The target was tRNA adenosine deaminase from Actinomycetota.

Target sequence: MAEDFGIIAWHEEGRWNVAELTHARDLGSIMDQLNSQATNGGAIALIAIEEDYFLVARALGSHMQMMISDVTYALESDLASDLIEALDLPFPEEDDDSQPGGDIDLLSDLGMSAMELEALCDDPELFPDEQLDAIASKLGFGNQFAELYEGQ

Starting minibinder sequence: PSRVEIKEAVREFAFEKIAQGISYEEAQRLLEEELERARRAGVSDSKLNLARKFFRTYGTRYYRRAQ

Predicted starting complex, target first:
Amino acid sequence: MAEDFGIIAWHEEGRWNVAELTHARDLGSIMDQLNSQATNGGAIALIAIEEDYFLVARALGSHMQMMISDVTYALESDLASDLIEALDLPFPEEDDDSQPGGDIDLLSDLGMSAMELEALCDDPELFPDEQLDAIASKLGFGNQFAELYEGQ
Amino acid sequence: PSRVEIKEAVREFAFEKIAQGISYEEAQRLLEEELERARRAGVSDSKLNLARKFFRTYGTRYYRRAQ
Repeated sequence: MAEDFGIIAWHEEGRWNVAELTHARDLGSIMDQLNSQATNGGAIALIAIEEDYFLVARALGSHMQMMISDVTYALESDLASDLIEALDLPFPEEDDDSQPGGDIDLLSDLGMSAMELEALCDDPELFPDEQLDAIASKLGFGNQFAELYEGQ
Repeated sequence: PSRVEIKEAVREFAFEKIAQGISYEEAQRLLEEELERARRAGVSDSKLNLARKFFRTYGTRYYRRAQ
């Protein structure tokens, strides 16, 4: 089974900084880590949960934006359920189709449109870690993401 | 069966068919035979559909990785 993997990324002086995120299943801890790293340029968390789903969270000033790749994981994952609640999204029913939820446009100003992110969530051949790798590459820190992922 | 039990059963089904060298398309057909038996045994349509969803989700990834 693939393990959970999370990173936090922040931009300073024209460079991306990337570090591993701890306690990847604890929404409060994710938000705390984002807020502690969110300087003037904000911070982004990319988190893959096993082979099941990913989430993206972004702190910018006092604003927190979040999205999940498949809302139906709230039916089996406490992290996903907490995220659904925090976003005031309807709790999924057992037979709902997979679909992303939340602030799907949260990376648009950084070069990944809502349409691109949605298409990535819908790609049936990618595991969550591969989906996050595509996001990291689009935003400009794909090499740093890959180094941390390979070092786990 | 619970949602998690269905997910694990479908994942095991996919691994088994890959190990047997059975194509994705043939595995889908074999899954439908299993689901028909489950329907006759009283498994609800929503659980049968969940199994189909899990096979599309996890099976596609596992078959690609097995190449």

All structures and binding outcomes here were computed, not measured.

Modeling suggested that, upon mutating S to T at position 2, V to K at 4 and T to K at 57, the binder gained affinity. K57, in helix 3, formed a salt bridge with target D70, hydrogen-bonded to D52's backbone and packed against Y73, whereas threonine had only grazed P124. Position 2 made no stable contact, and position 4 loosened against target E76. Lysine's reach toward an acidic patch was a plausible, though unisolated, cause. This variant became the baseline, the design to build on and beat.

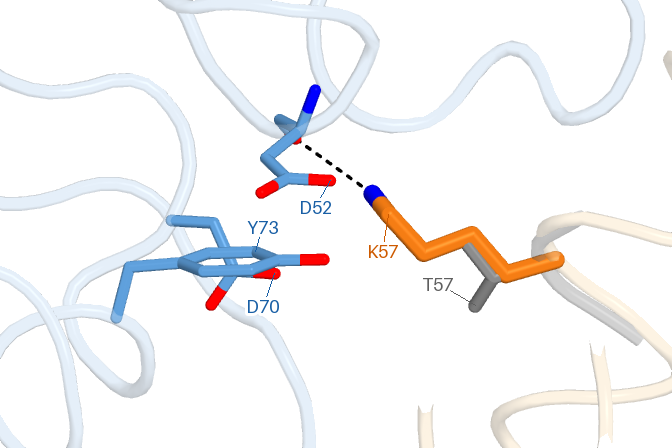
T to K at position 57 beside target D52, D70 and Y73, with the old side chain gray, the new orange and target residues blue. The close-ups each come from a single predicted structure, whose polar contacts are dashed; the text follows the consensus of the predictions, so the two can differ.

Changing K to R at position 7, K to Q at 53 and T to S at 60 was predicted to reduce affinity sharply compared with the baseline. In helix 1, R7 kept the salt bridge to target E76 but lost the one to D52. In helix 3, Q53 gave up bonds to target D95 and D97, and S60 barely reached P124 and E125.

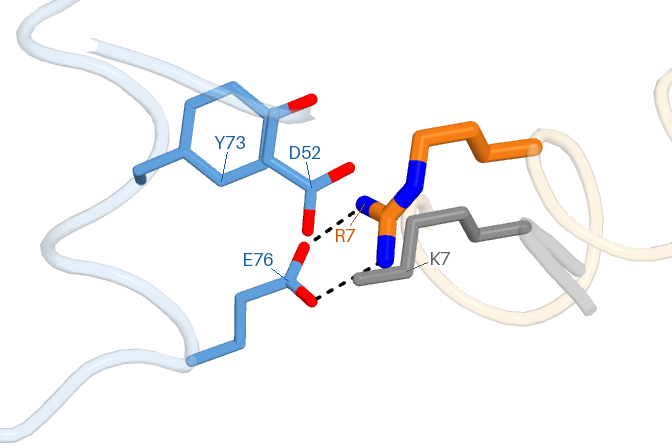
K to R at position 7, with target D52, Y73 and E76.

For this binder, K to R at position 7, A to E at 41 and T to S at 60 were predicted to hinder binding greatly. Position 41, in helix 2, had no steady contact either way. The losses at positions 7 and 60 recurred, although R7 packed against target Y73, so keeping K53 was not enough.

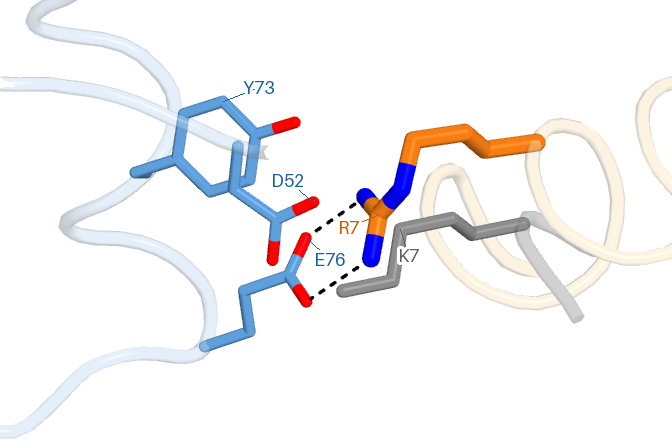
K to R at position 7 near target D52, Y73 and E76.

Upon mutating R to K at position 3, R to Y at 11 and R to I at 61, the binder lost much of its modeled affinity. It also docked differently, with K3 against target Y73 and E76 instead of T72 and L75. Y11 lost the salt bridge to target E51, and I61 lost arginine's backbone hydrogen bonds and packing along target E125 to F127.

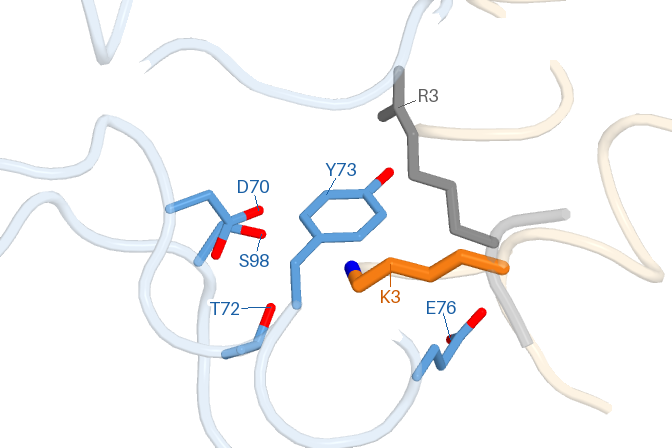
R to K at position 3, with the old binder laid onto the new pose, near target D70, T72, Y73, E76 and S98.

Relative to the baseline, K to N at position 4, R to F at 11 and R to Y at 61 were predicted to reduce affinity severely. No reliable binding pose emerged. Aromatic rings lack arginine's positive charge, probably a handicap near target E51, but the mutations could not be judged separately.

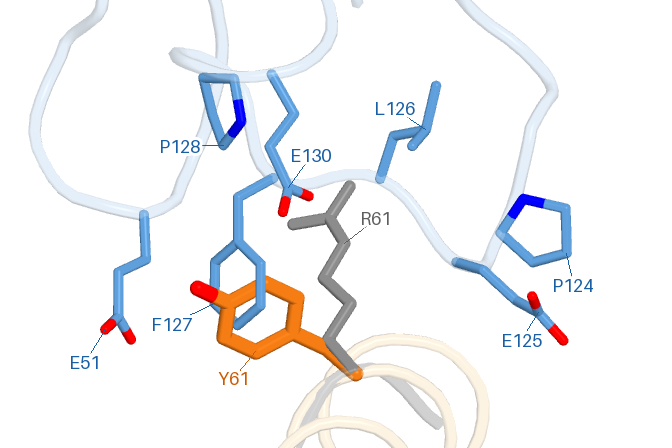
R to Y at position 61, laid onto the earlier pose, with target E51, P124 to P128 and E130.

On its own, K to R at position 7 was predicted to hinder binding greatly. Lysine had bridged target D52 and E76, whereas the bulkier arginine kept the E76 bridge and leaned on Y73. Binder R3 also shifted from target L75 and E76 to E94. Even a swap that conserved charge could rearrange its neighbors.

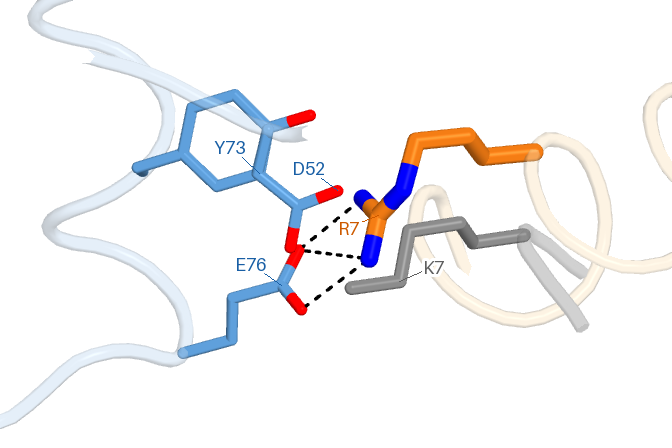
K to R at position 7 among target D52, Y73 and E76.

Modeling suggested that, upon mutating T to S at position 60 alone, the binder lost affinity. Without threonine's methyl group, packing against target P124 and E125 faded, and binder R61 lost its hydrogen bond to the backbone of target E51. The site seemed to need more bulk than serine offered.

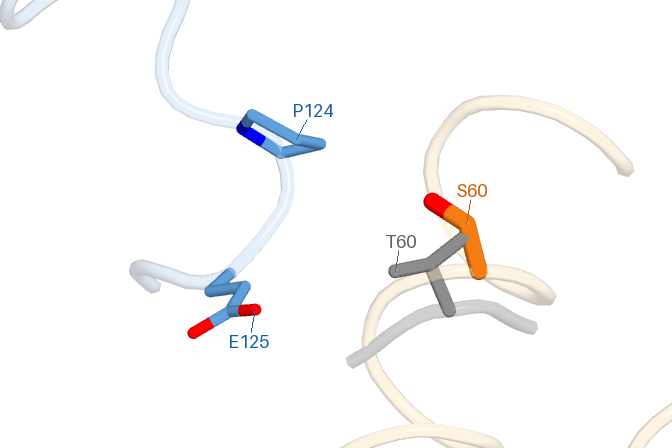
T to S at position 60, with target P124 and E125.

Compared with the baseline, K to Q at position 53 was predicted to reduce affinity. Lysine had formed a salt bridge with target D97 and a hydrogen bond to D95's backbone, whereas glutamine only hydrogen-bonded to D97. This acidic loop apparently preferred a positive partner.

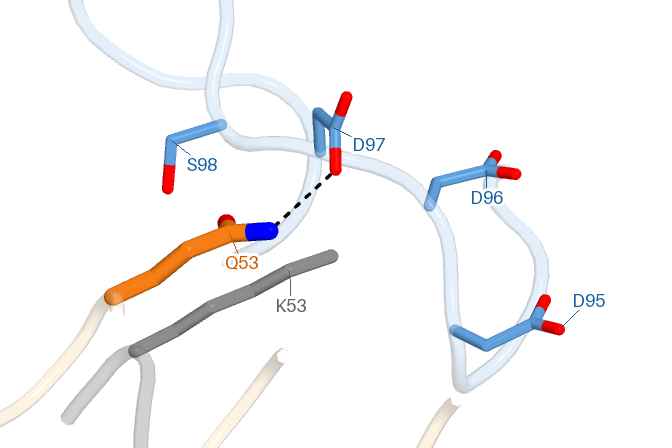
K to Q at position 53, with target D95 to S98.

For this binder, S to E at position 46, Y to F at 58 and R to L at 61 were predicted to hinder binding severely. There was no trustworthy pose to inspect. F58 lacked the hydroxyl that had bonded to target D52 and Y73, L61 lacked arginine's side-chain donors, and E46 put negative charge where serine had brushed target E94 and D95. Any of these could have contributed.

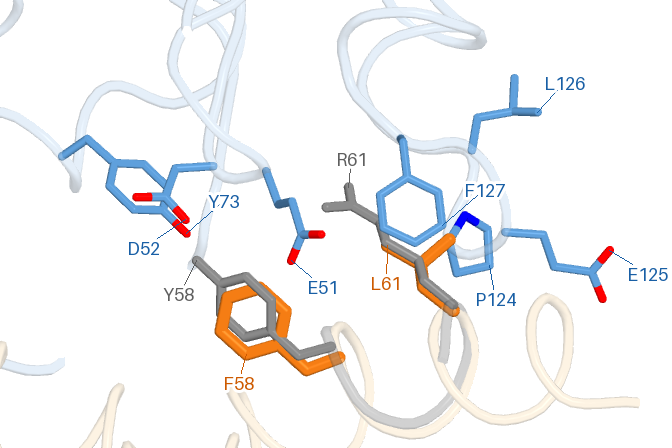
R to L at position 61 and Y to F at 58, laid onto the earlier pose, with target E51, D52, Y73 and P124 to F127.

Upon mutating K to S at position 4, Y to Q at 62 and R to Y at 65, the binder lost a large part of its predicted affinity. Y62 and R65, late in helix 3, had both bonded to target E51 and packed on F127. Q62 made no lasting contact, Y65 only skimmed F127, and S4 lost a marginal touch on target E76.

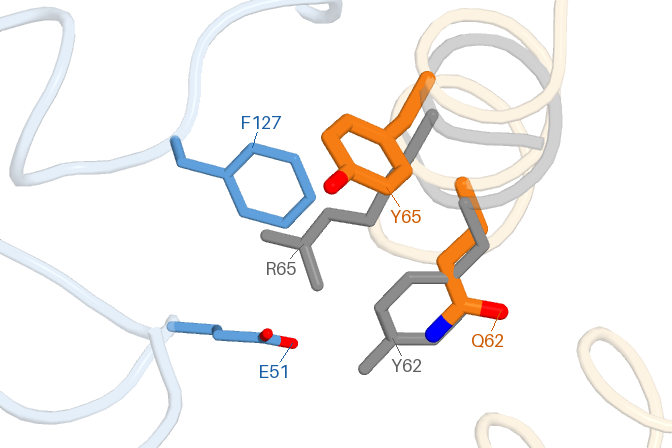
R to Y at position 65 and Y to Q at 62, with target E51 and F127.

Changing T to V at position 60, Y to H at 62 and R to K at 64 was expected to leave affinity far below the baseline's. The complex could not be modeled with confidence. The original residues had engaged target E51, P124, E125, F127 and E130, and similar-looking replacements might not have matched their geometry.

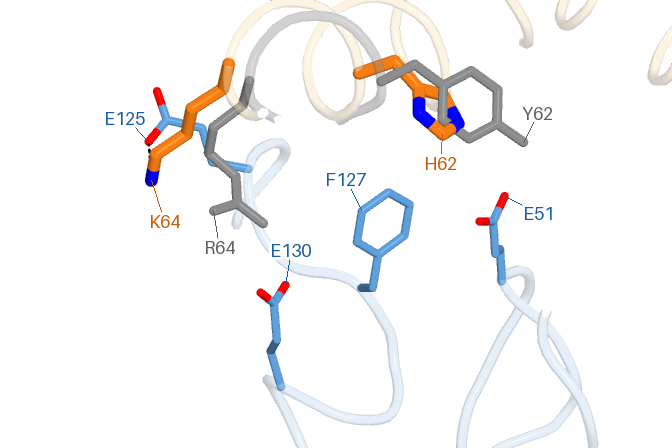
Y to H at position 62 and R to K at 64, with target E51, E125, F127 and E130.

For this binder, E to A at position 33 was predicted to be roughly binding-neutral. Neither side chain at this helix 2 position steadily contacted the target, which probably explained the tolerance. The mutation was not kept.

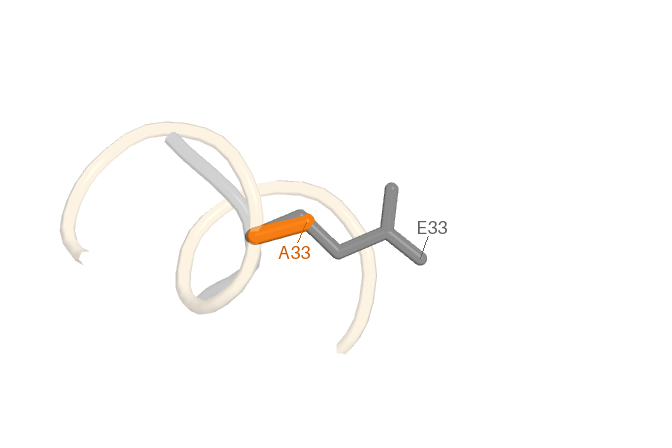
E to A at position 33, with no target residue close enough to draw.

Modeling suggested that, upon mutating K to R at position 7, R to E at 56 and T to E at 60, the binder gained affinity. R7 again lost target D52, but hydrogen-bonded to Y73 as well as packing on it. E56 grazed target P124, and E60 packed on that proline despite lying near the like-charged E125. The contacts did not clearly explain the gain, but a mutation unfavorable alone had proved acceptable in combination. All three entered the baseline.

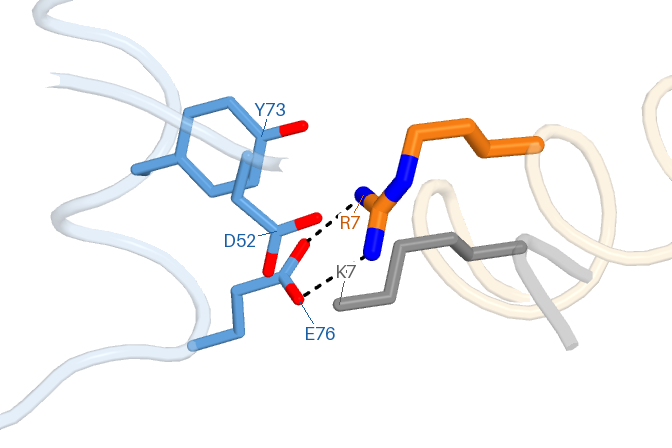
K to R at position 7, alongside target D52, Y73 and E76.

Against this baseline, R to N at position 7, R to Q at 11 and L to I at 50 were predicted to reduce affinity drastically. No dependable pose was found. The neutral amides could not form helix 1's salt bridges to target E76 and E51, which likely mattered more than L50's faint contact with E94 and D96.

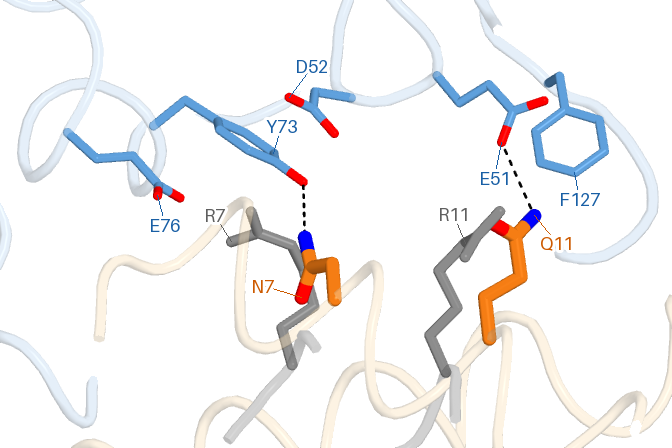
R to N at position 7 and R to Q at 11, with target E51, D52, Y73, E76 and F127.

For this binder, E to L at position 60 was predicted to help binding. Leucine packed against both target P124 and E125 and removed the like-charge pairing. Nonpolar bulk apparently suited the proline ring and glutamate's carbon stem, even though binder R61 lost some backbone hydrogen bonds. This variant became the baseline.

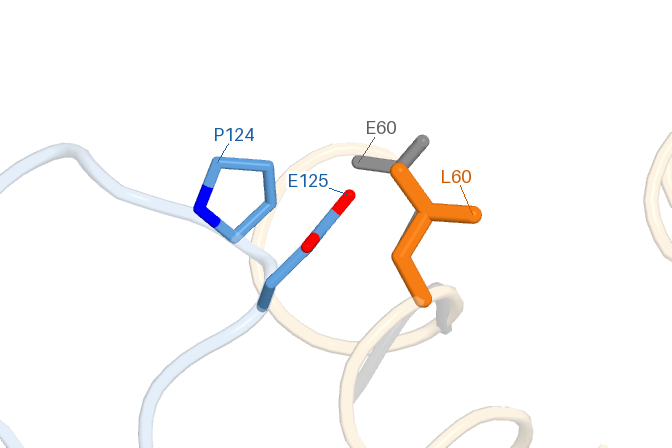
E to L at position 60, with target P124 and E125.

Upon mutating R to H at position 3, the binder lost much of its predicted affinity. Arginine's side chain had hydrogen-bonded to target T72, S98 and the backbones of E94 and D96. Histidine packed on T72, L75 and E94 but kept only the bond from its own backbone to E94, probably being too short to span that network.

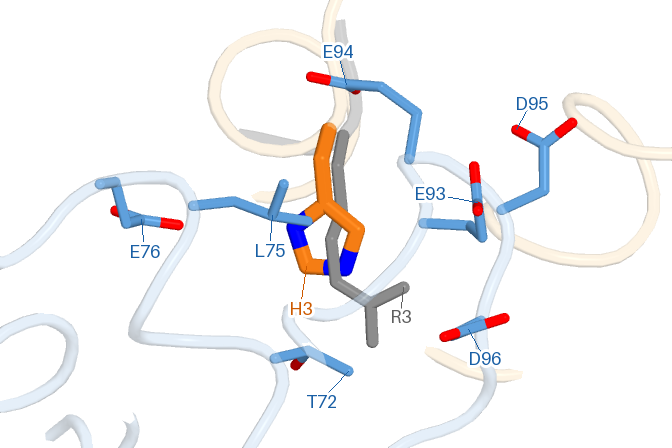
R to H at position 3, with target T72, L75, E76 and E93 to D96.

The best design was the L60 variant, which had a confidently modeled interface and was predicted to bind far better than the start. It carried S to T at position 2, V to K at 4, K to R at 7, R to E at 56, T to K at 57 and T to L at 60.

Final sequence: PTRKEIREAVREFAFEKIAQGISYEEAQRLLEEELERARRAGVSDSKLNLARKFFEKYGLRYYRRAQ

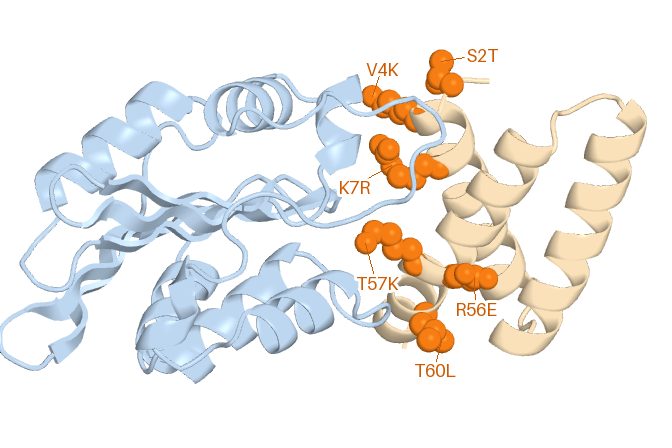
The final complex, with the target pale blue, the binder pale orange and side chains that differ from the start as orange spheres.

Overall, the predictions favored long, positive side chains against this acidic target. In binder helix 1, that meant R3 bonding to target T72 and the E94 to S98 loop, R11 pairing with E51, and a basic residue at position 7 pairing with E76, where arginine depended on accompanying mutations. In helix 3, they favored nonpolar bulk at position 60 against target P124 and E125, and keeping R61, R64 and R65 along E125 to E130, with Y58 at target Y73 and Y62 at F127, though these arginines and tyrosines were only changed in groups. Lysine beat glutamine at binder position 53 and arrived in a favorable group at 57, although neither lysine's salt bridge persisted in the final model. The predictions argued against histidine at position 3, serine or a negative charge in place of L60, stripping interface charges, and assuming that conservative swaps were harmless.